Designing a minibinder for a Chloroflexota phosphoglycerate mutase

How does a small protein grip a surface where greasy side chains lie among charged ones? Burying a hydrophobic group is usually favorable, but taking water away from a charge is costly unless a suitable partner replaces it. That is the problem posed by this largely helical site on 2,3-bisphosphoglycerate-dependent phosphoglycerate mutase from Chloroflexota.

The target sequence: MGKLILVRHGKSLWNKENRFTGWIDIDLDIEGEKEAEDAGKQIKEKNILIDLAYSSIFKRAYKTGKIILDVLDKENIEIKKDWRLNERHYGKLQGLNKSEIEKEYGTKQIFLWRRDYLTKPPQISRNDIETLVKKSIFKNIPKDKFPSGESLKDTLERVNEFHKENILKKIEENKNILITAHGNSLRALVKIIEKITDEDISKLEIPTGKPIFYDYVEGDFIKV

The starting binder, 64 residues with three helices: SQEEELEEIGEKLFNAIKAGDDDAFDYYTKKFFEVASGYGPKTVMKMIMNYLDYFEAKWKAENQ

The predicted pose of the binder on its target:
């Protein structure tokens, strides 16, 4: 019986500064590293032998996975990075202070950007994308698929591709899988595997550092 | 009452958004849905947006 374990990365430097992060490669802070250690201890208490580990391409998710595996005495497992697990791309909002953006756009617009399934943030320009795709961290992302700003639905579409190609394939082989990723990318993944409706996703929240456990039984993910 | 609780949570959510407080934002969004459990999720979203409009207008009147 394959098992799936999901962990949202611990707090980052920009979570502490109340900034939209998205696709900016901000590292964990000390509190976030401690959250990752606590997540590792919670997983260790379940006595699950991890076979495979995946993360987004960003340091905060990768390091969360590394810390967890170290706690599990599984540092030999290579974490496979995949851009389809990246956080929701917040477009022009990335790097901006949330309270300052609220002053410009109002509280309702902030709520819609953060919680509505279909609302897209303000889009970055094509010229900005052409600069960003040259960065080595983004080398494996098809140029035509580099986002200018994602709705939660847009994020879900790429997470679903990852799920079909990696999670389903390996979980059906009875592999135990650890995934470390982000708040919105994990909301998307949980929506897919728990078959949550588009309308119900708005109430779903993924706390940092708290592992979510699933058993895969006869084609269904059963939350433990 | 449910209405009194929802108004209180709506105000706390409004304040969380103005402060950029992620933990409060997540907490009060979840709590609003919990207290409004008798309504469908589309209705709850509209209720939240209506409270945010209400508190925004009230705040502007007090801070202009």
């Amino acid at each position: 019986m394959g098992k799936l374990i999901l962990v949202r990365h611990g707090k980052s430097l920009w979570n502490k500064e109340n900034r939209f992060t998205g696709w900016i490669d901000i590292d964990l802070d000390i509190e976030g590293e401690k959250e990752a250690e606590d997540a590792g201890k919670q997983i260790k208490e379940k006595n699950i032998l991890i076979d495979l580990a995946y993360s987004s391409i960003f340091k905060r998710a990768y390091k969360t996975g590394k810390i967890i595996l170290d706690v599990l005495d599984k540092e030999n497992i290579e974490i496979k990075k995949d851009w389809r697990l990246n956080e929701r791309h917040y477009g022009k909002l990335q790097g901006l202070n949330k309270s300052e953006i609220e002053k410009e756009y109002g509280t309702k617009q902030i709520f819609l950007w953060r919680r509505d399934y279909l609302t897209k943030p303000p889009q970055i320009s094509r010229n900005d994308i052409e600069t960003l795709v040259k960065k080595s961290i983004f080398k494996n992302i098809p140029k035509d698929k580099f986002p200018s700003g994602e709705s939660l639905k847009d994020t879900l579409e790429r997470v679903n591709e990852f799920h079909k190609e990696n999670i389903l394939k390996k979980i059906e082989e009875n592999k135990n899988i650890l995934i470390t990723a982000h708040g919105n990318s994990l909301r998307a993944l949980v929506k897919i595997i728990e078959k949550i409706t588009d309308e119900d996703i708005s109430k779903l929240e993924i706390p940092t550092g708290k592992p979510i456990f699933y058993d895969y039984v006869e084609g269904d993910f059963i939350k433990v | 009452s449910q209405e009194e609780e929802l108004e209180e949570i709506g105000e706390k959510l409004f304040n969380a958004i103005k402060a950029g407080d992620d933990d409060a934002f997540d907490y009060y969004t979840k709590k609003f849905f919990e207290v409004a459990s008798g309504y469908g999720p589309k209705t709850v979203m509209k209720m939240i947006m209506n409270y945010l409009d209400y508190f925004e207008a009230k705040w502007k009147a007090e801070n202009q």

Nothing here is measured: the structures are predicted, and each mutation's effect is inferred from how the model rates the interface. Every candidate is made from, and compared with, the best binder so far, called the parent sequence. Mutations are always in the binder.

1. Problem: What happens when L52S puts a small polar side chain on helix 3? Solution: The candidate is predicted to bind far worse, and the parent sequence stays. Leucine rests against the target's T107 and F111, whereas serine meets K108 instead. Binder E56 also loses its hydrogen bond to the T107 backbone. The leucine probably both covers the aromatic ring and steadies this stretch of helix.

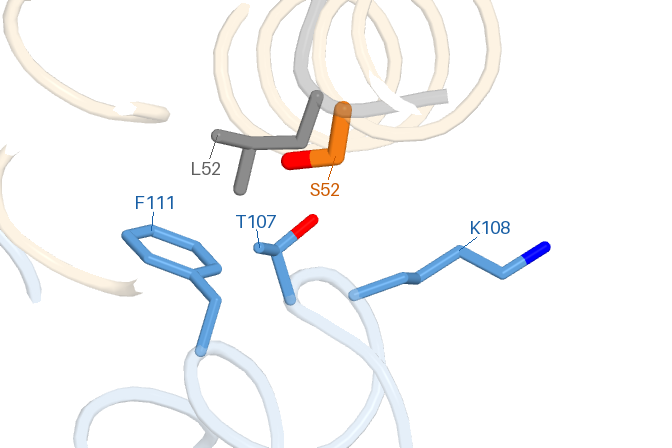
L52S, with the old side chain in gray, the new one in orange, and target residues T107, K108 and F111 in blue. These views use one predicted model apiece and draw its polar contacts as dashes; a bond that most other predictions lack is treated as absent in the text.

2. Problem: How does E56L, exchanging an acid for a hydrocarbon on helix 3, fare? Solution: It scores below the parent sequence and is dropped. The glutamate hydrogen-bonds to target T107, including its backbone, while leucine only grazes E102, G106 and T107. Those bonds seem to be worth more than relief from the like charge of target E102.

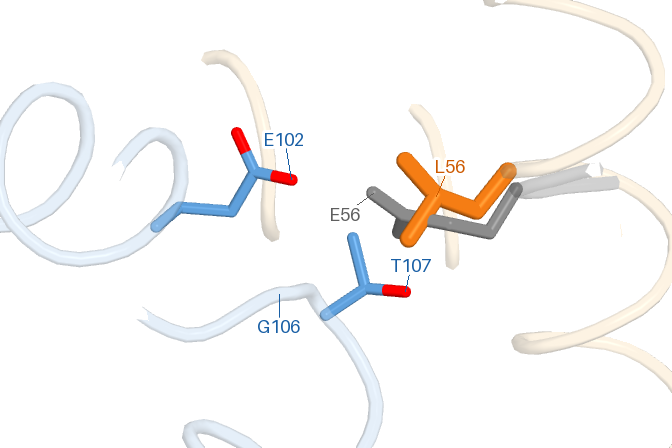
E56L beside target residues E102, G106 and T107.

3. Problem: What does D26E/D53P do on helices 2 and 3? Solution: By the model, this candidate is much less likely to bind, so it is discarded. In the parent sequence, D26 forms a salt bridge with target R115, and D53 with target K108. The model cannot place the candidate reliably, leaving its contacts unknown. Proline tends to disrupt helices, but either mutation could be responsible.

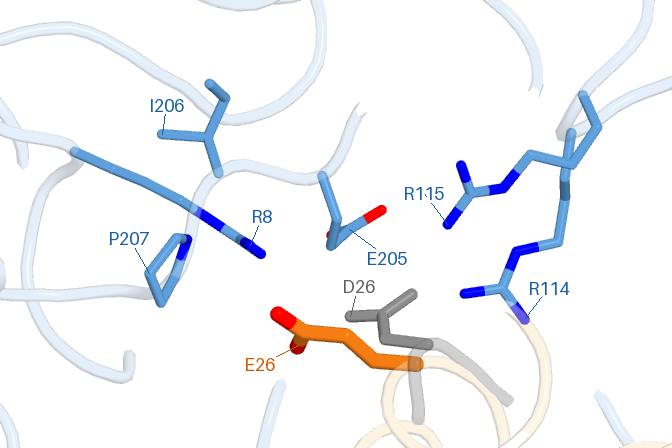
D26E laid onto the parent sequence's pose, with target residues including R8, R114, R115 and E205.

4. Problem: What comes of L13M/F25W, two hydrophobic swaps on helices 1 and 2? Solution: Predicted binding is far worse, and neither is kept. Both original residues touch target F111, and F25 also lies against target R114 and R115. No trustworthy arrangement emerges for the candidate. Tryptophan may crowd the site, though the methionine's effect cannot be separated out.

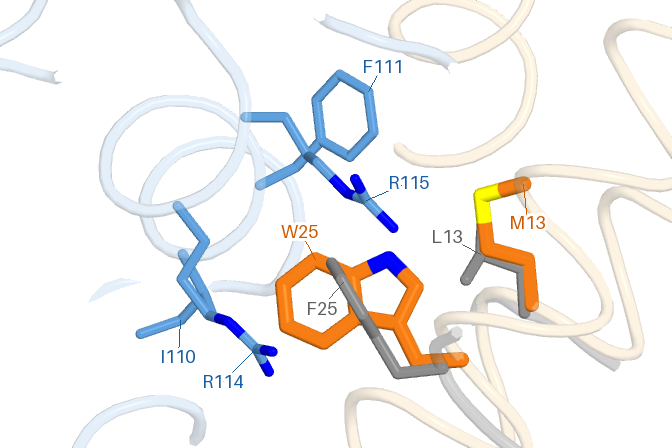
L13M/F25W with target residues I110, F111, R114 and R115.

5. Problem: How does the binder respond to shorter side chains in D23G/I48A? Solution: It is predicted to bind worse, so the parent sequence stands. Glycine on helix 2 gives up a salt bridge with target K11. Alanine on helix 3 still reaches target F111 but has less surface to offer, and binder M45 loses touch with target S202. The missing charge, thinner packing or both could matter.

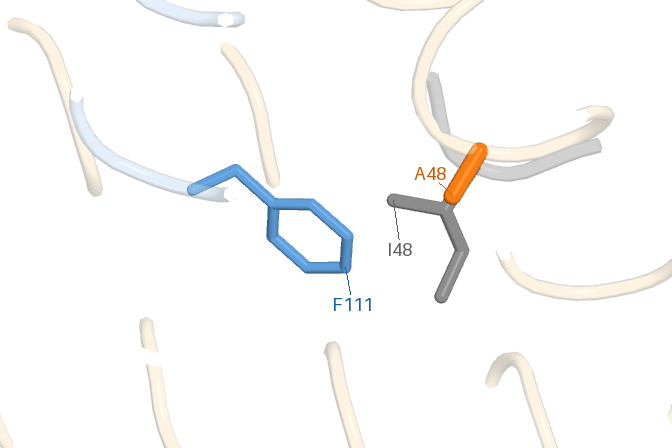
I48A next to target residue F111.

6. Problem: What if I17N places an amide on helix 1? Solution: The candidate scores far below the parent sequence and is set aside. Isoleucine sits against target T107 and I110. Asparagine keeps the I110 contact and hydrogen-bonds to T107, while binder E56 loses a hydrogen bond to that threonine and binder D26 gains a salt bridge with target R114. The new polar contacts apparently cannot replace a hydrophobic fit.

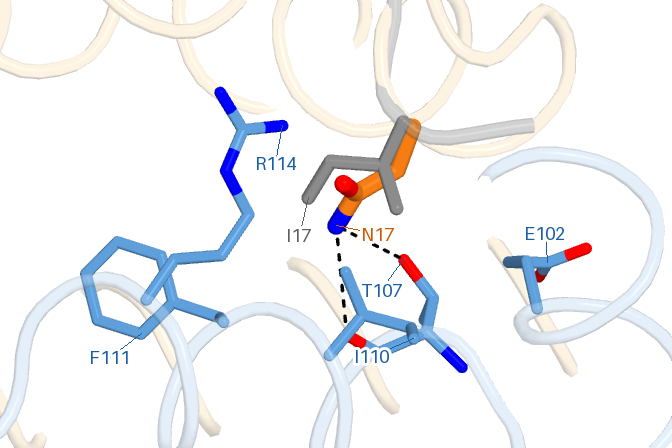
I17N among target residues E102, T107, I110, F111 and R114.

7. Problem: What is the effect of two branched side chains in G20T/M45I? Solution: The model finds binding much less likely, and the pair is dropped. G20, in a binder loop, skims target N18, K98 and S99, while M45 on helix 3 lies against target F111 and S202. The candidate's placement is uncertain. The loop may need glycine's flexibility, or position 45 may need methionine's reach.

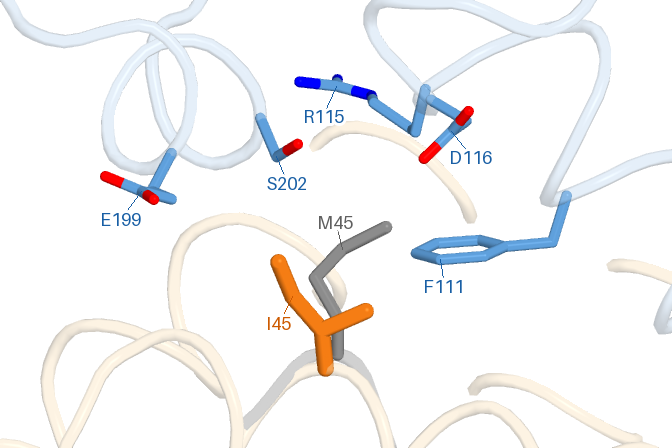
M45I laid onto the parent sequence's pose, with target residues F111, R115, D116, E199 and S202.

8. Problem: How do the neighboring mutations L52Q/D53K play out on helix 3? Solution: They score far below the parent sequence and are not kept. The original pair contacts target T107 and F111 and forms a salt bridge with K108. The candidate has no dependable bound structure, but a polar group near F111 and a positive charge facing K108 are both plausible liabilities.

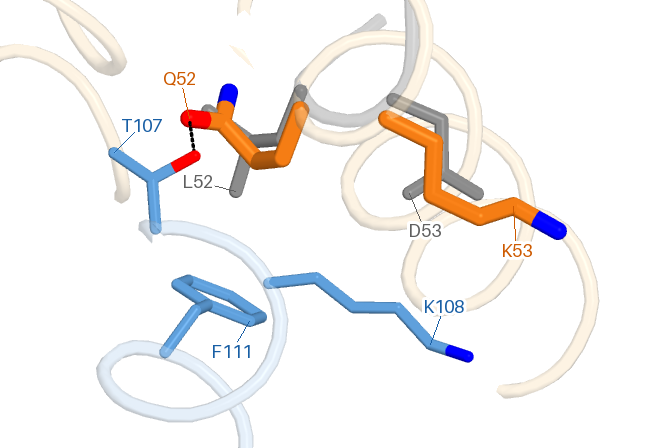
L52Q/D53K with target residues T107, K108 and F111.

9. Problem: What does an aromatic ring on helix 3, I48Y, bring? Solution: The candidate is predicted to bind far worse and is discarded. Tyrosine still touches target F111, but binder M45 loses target S202, and binder E56 loses its bond to the target's T107 backbone. New contacts with target R114 and K108 do not compensate. The larger ring may nudge the binder out of its seat.

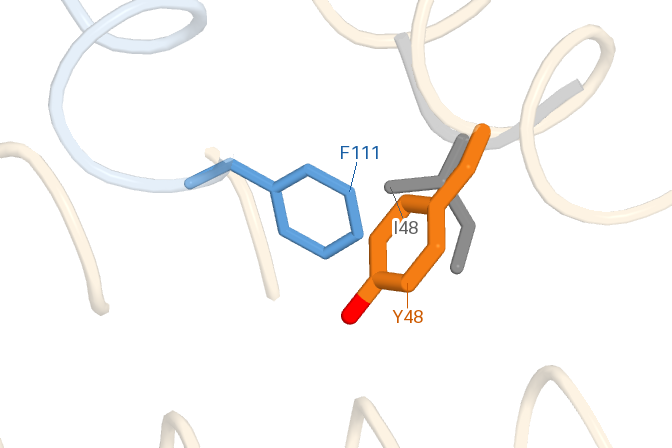
I48Y next to target residue F111.

10. Problem: Where does E7K/M49T, on helices 1 and 3, lead? Solution: It scores above the parent sequence and takes its place. Position 7 has no lasting contact with the target before or after. Threonine keeps methionine's contacts with target K108 and L112, and binder L52 now reaches K108 too. A shorter side chain may let helix 3 settle more snugly, but neither mutation can be credited alone.

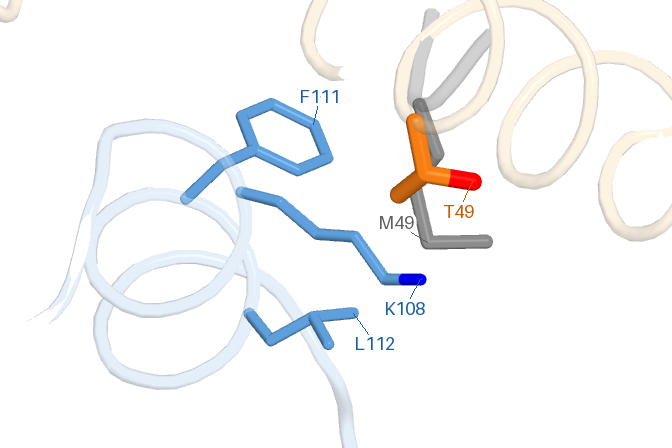
M49T with target residues K108, F111 and L112.

11. Problem: What follows when A36G removes a methyl group from helix 2? Solution: Predicted binding is essentially unchanged, so the parent sequence keeps its alanine. Neither residue consistently touches the target, which fits the neutral result.

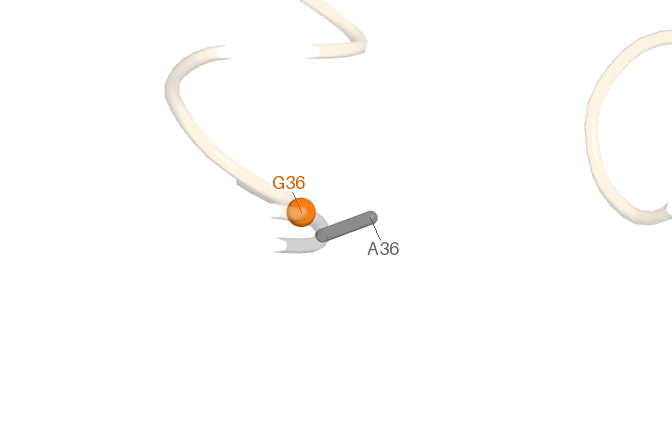
A36G, with no target residue close enough to draw.

12. Problem: How does E8A/F55H, on helices 1 and 3, compare? Solution: It scores about level with the parent sequence and is not carried forward. Neither position engages the target steadily in either form. Binder K18 picks up a contact with target T107, and binder P41 with target D200, without evident benefit.

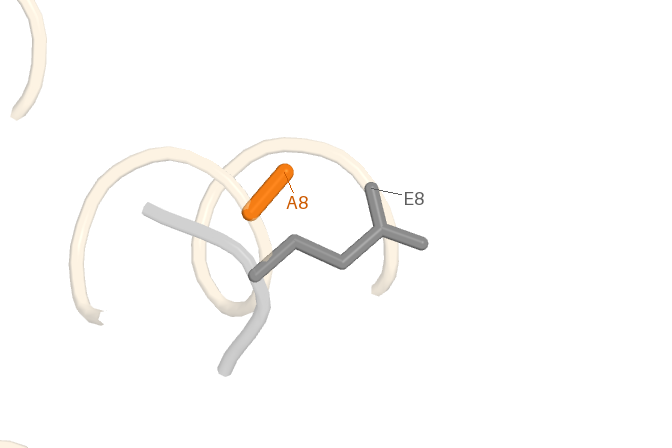
E8A, with no target residue near enough to show.

13. Problem: What happens when D26K/F33Y reverses a charge and adds a hydroxyl on helix 2? Solution: The candidate is less likely to bind, by the model, and is dropped. Lysine forfeits the salt bridge with target R115 and sits near the positive target R8, while binder T29 also loses R115. Tyrosine retains phenylalanine's contacts with target S202 and K203. The charge reversal looks the likelier cause, although it is not tested alone.

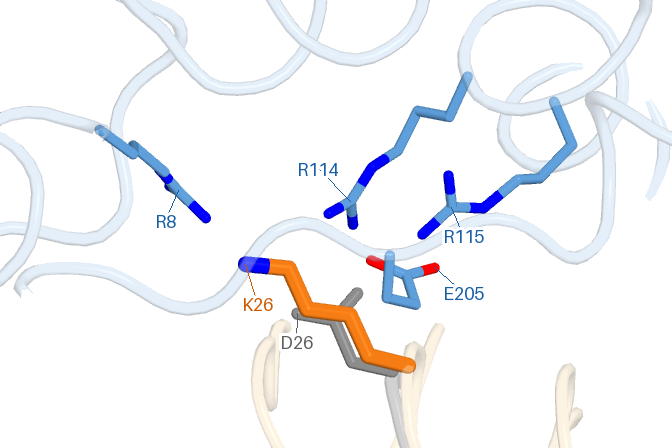
D26K among target residues R8, R114, R115 and E205.

14. Problem: What does S37E, an acid in a binder loop, do? Solution: This candidate is predicted to bind better and becomes the parent sequence. Neither serine nor glutamate holds a contact with the target. Elsewhere, binder P41 gains target D200, and a backbone hydrogen bond between binder G20 and target N18 disappears. These contacts do not clearly explain the gain.

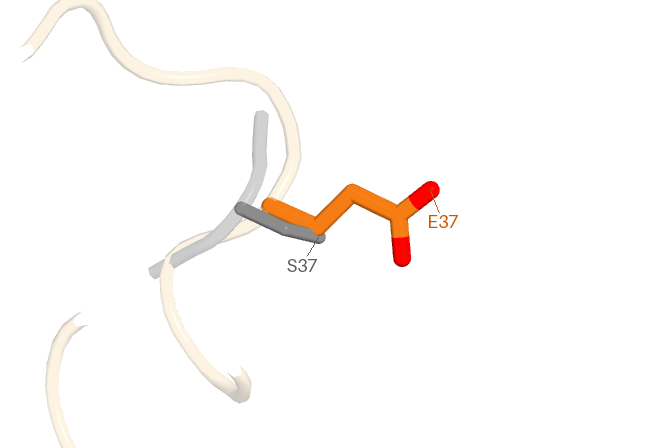
S37E, with no target residue within drawing range.

15. Problem: How do two tyrosines, F25Y/D53Y, fare on helices 2 and 3? Solution: They score far below the parent sequence, which stays. Position 25 keeps target F111 and R114 but loses R115, and position 53 gives up its salt bridge with target K108. Nearby contacts shuffle, with binder T29 leaving F111 and binder T49 reaching it. Altered packing, the lost charge pair or both may be to blame.

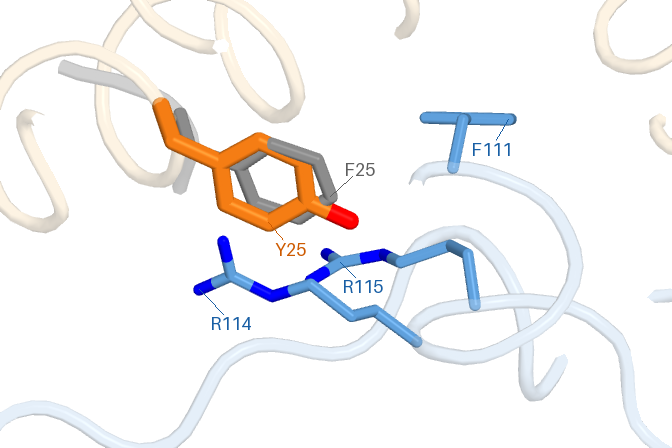
F25Y with target residues F111, R114 and R115.

The best design overall carries E7K/S37E/M49T. It is predicted to bind far better than the start, and the model is confident in its interface.

The final sequence: SQEEELKEIGEKLFNAIKAGDDDAFDYYTKKFFEVAEGYGPKTVMKMITNYLDYFEAKWKAENQ

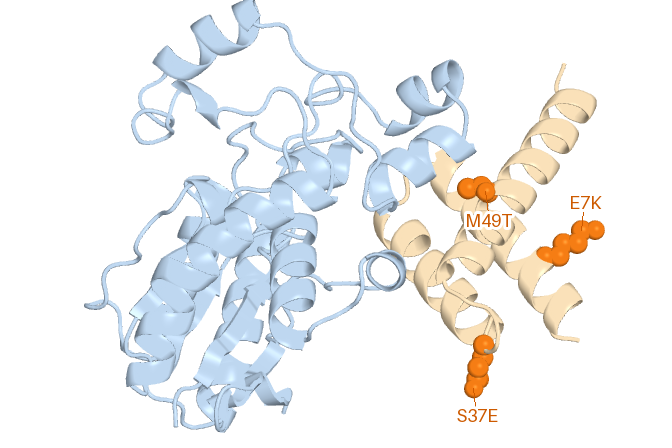
The final complex, with the target in pale blue, the binder in pale orange, and the side chains changed by E7K/S37E/M49T as orange spheres.

So what does this target want? The predictions favor a close hydrophobic fit around its F111, supplied by binder L13, F25, T29, M45, I48 and L52, with binder I17 covering target T107 and I110. Single mutations make the clearest case for medium-sized aliphatic side chains at binder positions 17, 48 and 52. Avoid polar replacements at 17 and 52, and a bulky ring at 48.

Around that patch, the model prefers binder E56 for its hydrogen bonds to target T107. The best design also meets the target's positive charges with acids: binder D22 pairs with K98 and R114, D23 with K11, D26 with R8 and R115, and D53 with K108. Every candidate that alters binder D23, F25, D26 or D53 scores lower, so these are best kept, although each is changed only alongside another mutation. Finally, the predictions favor binder K7 together with T49, and E37 in the loop, changes that leave the central packing and these salt bridges in place.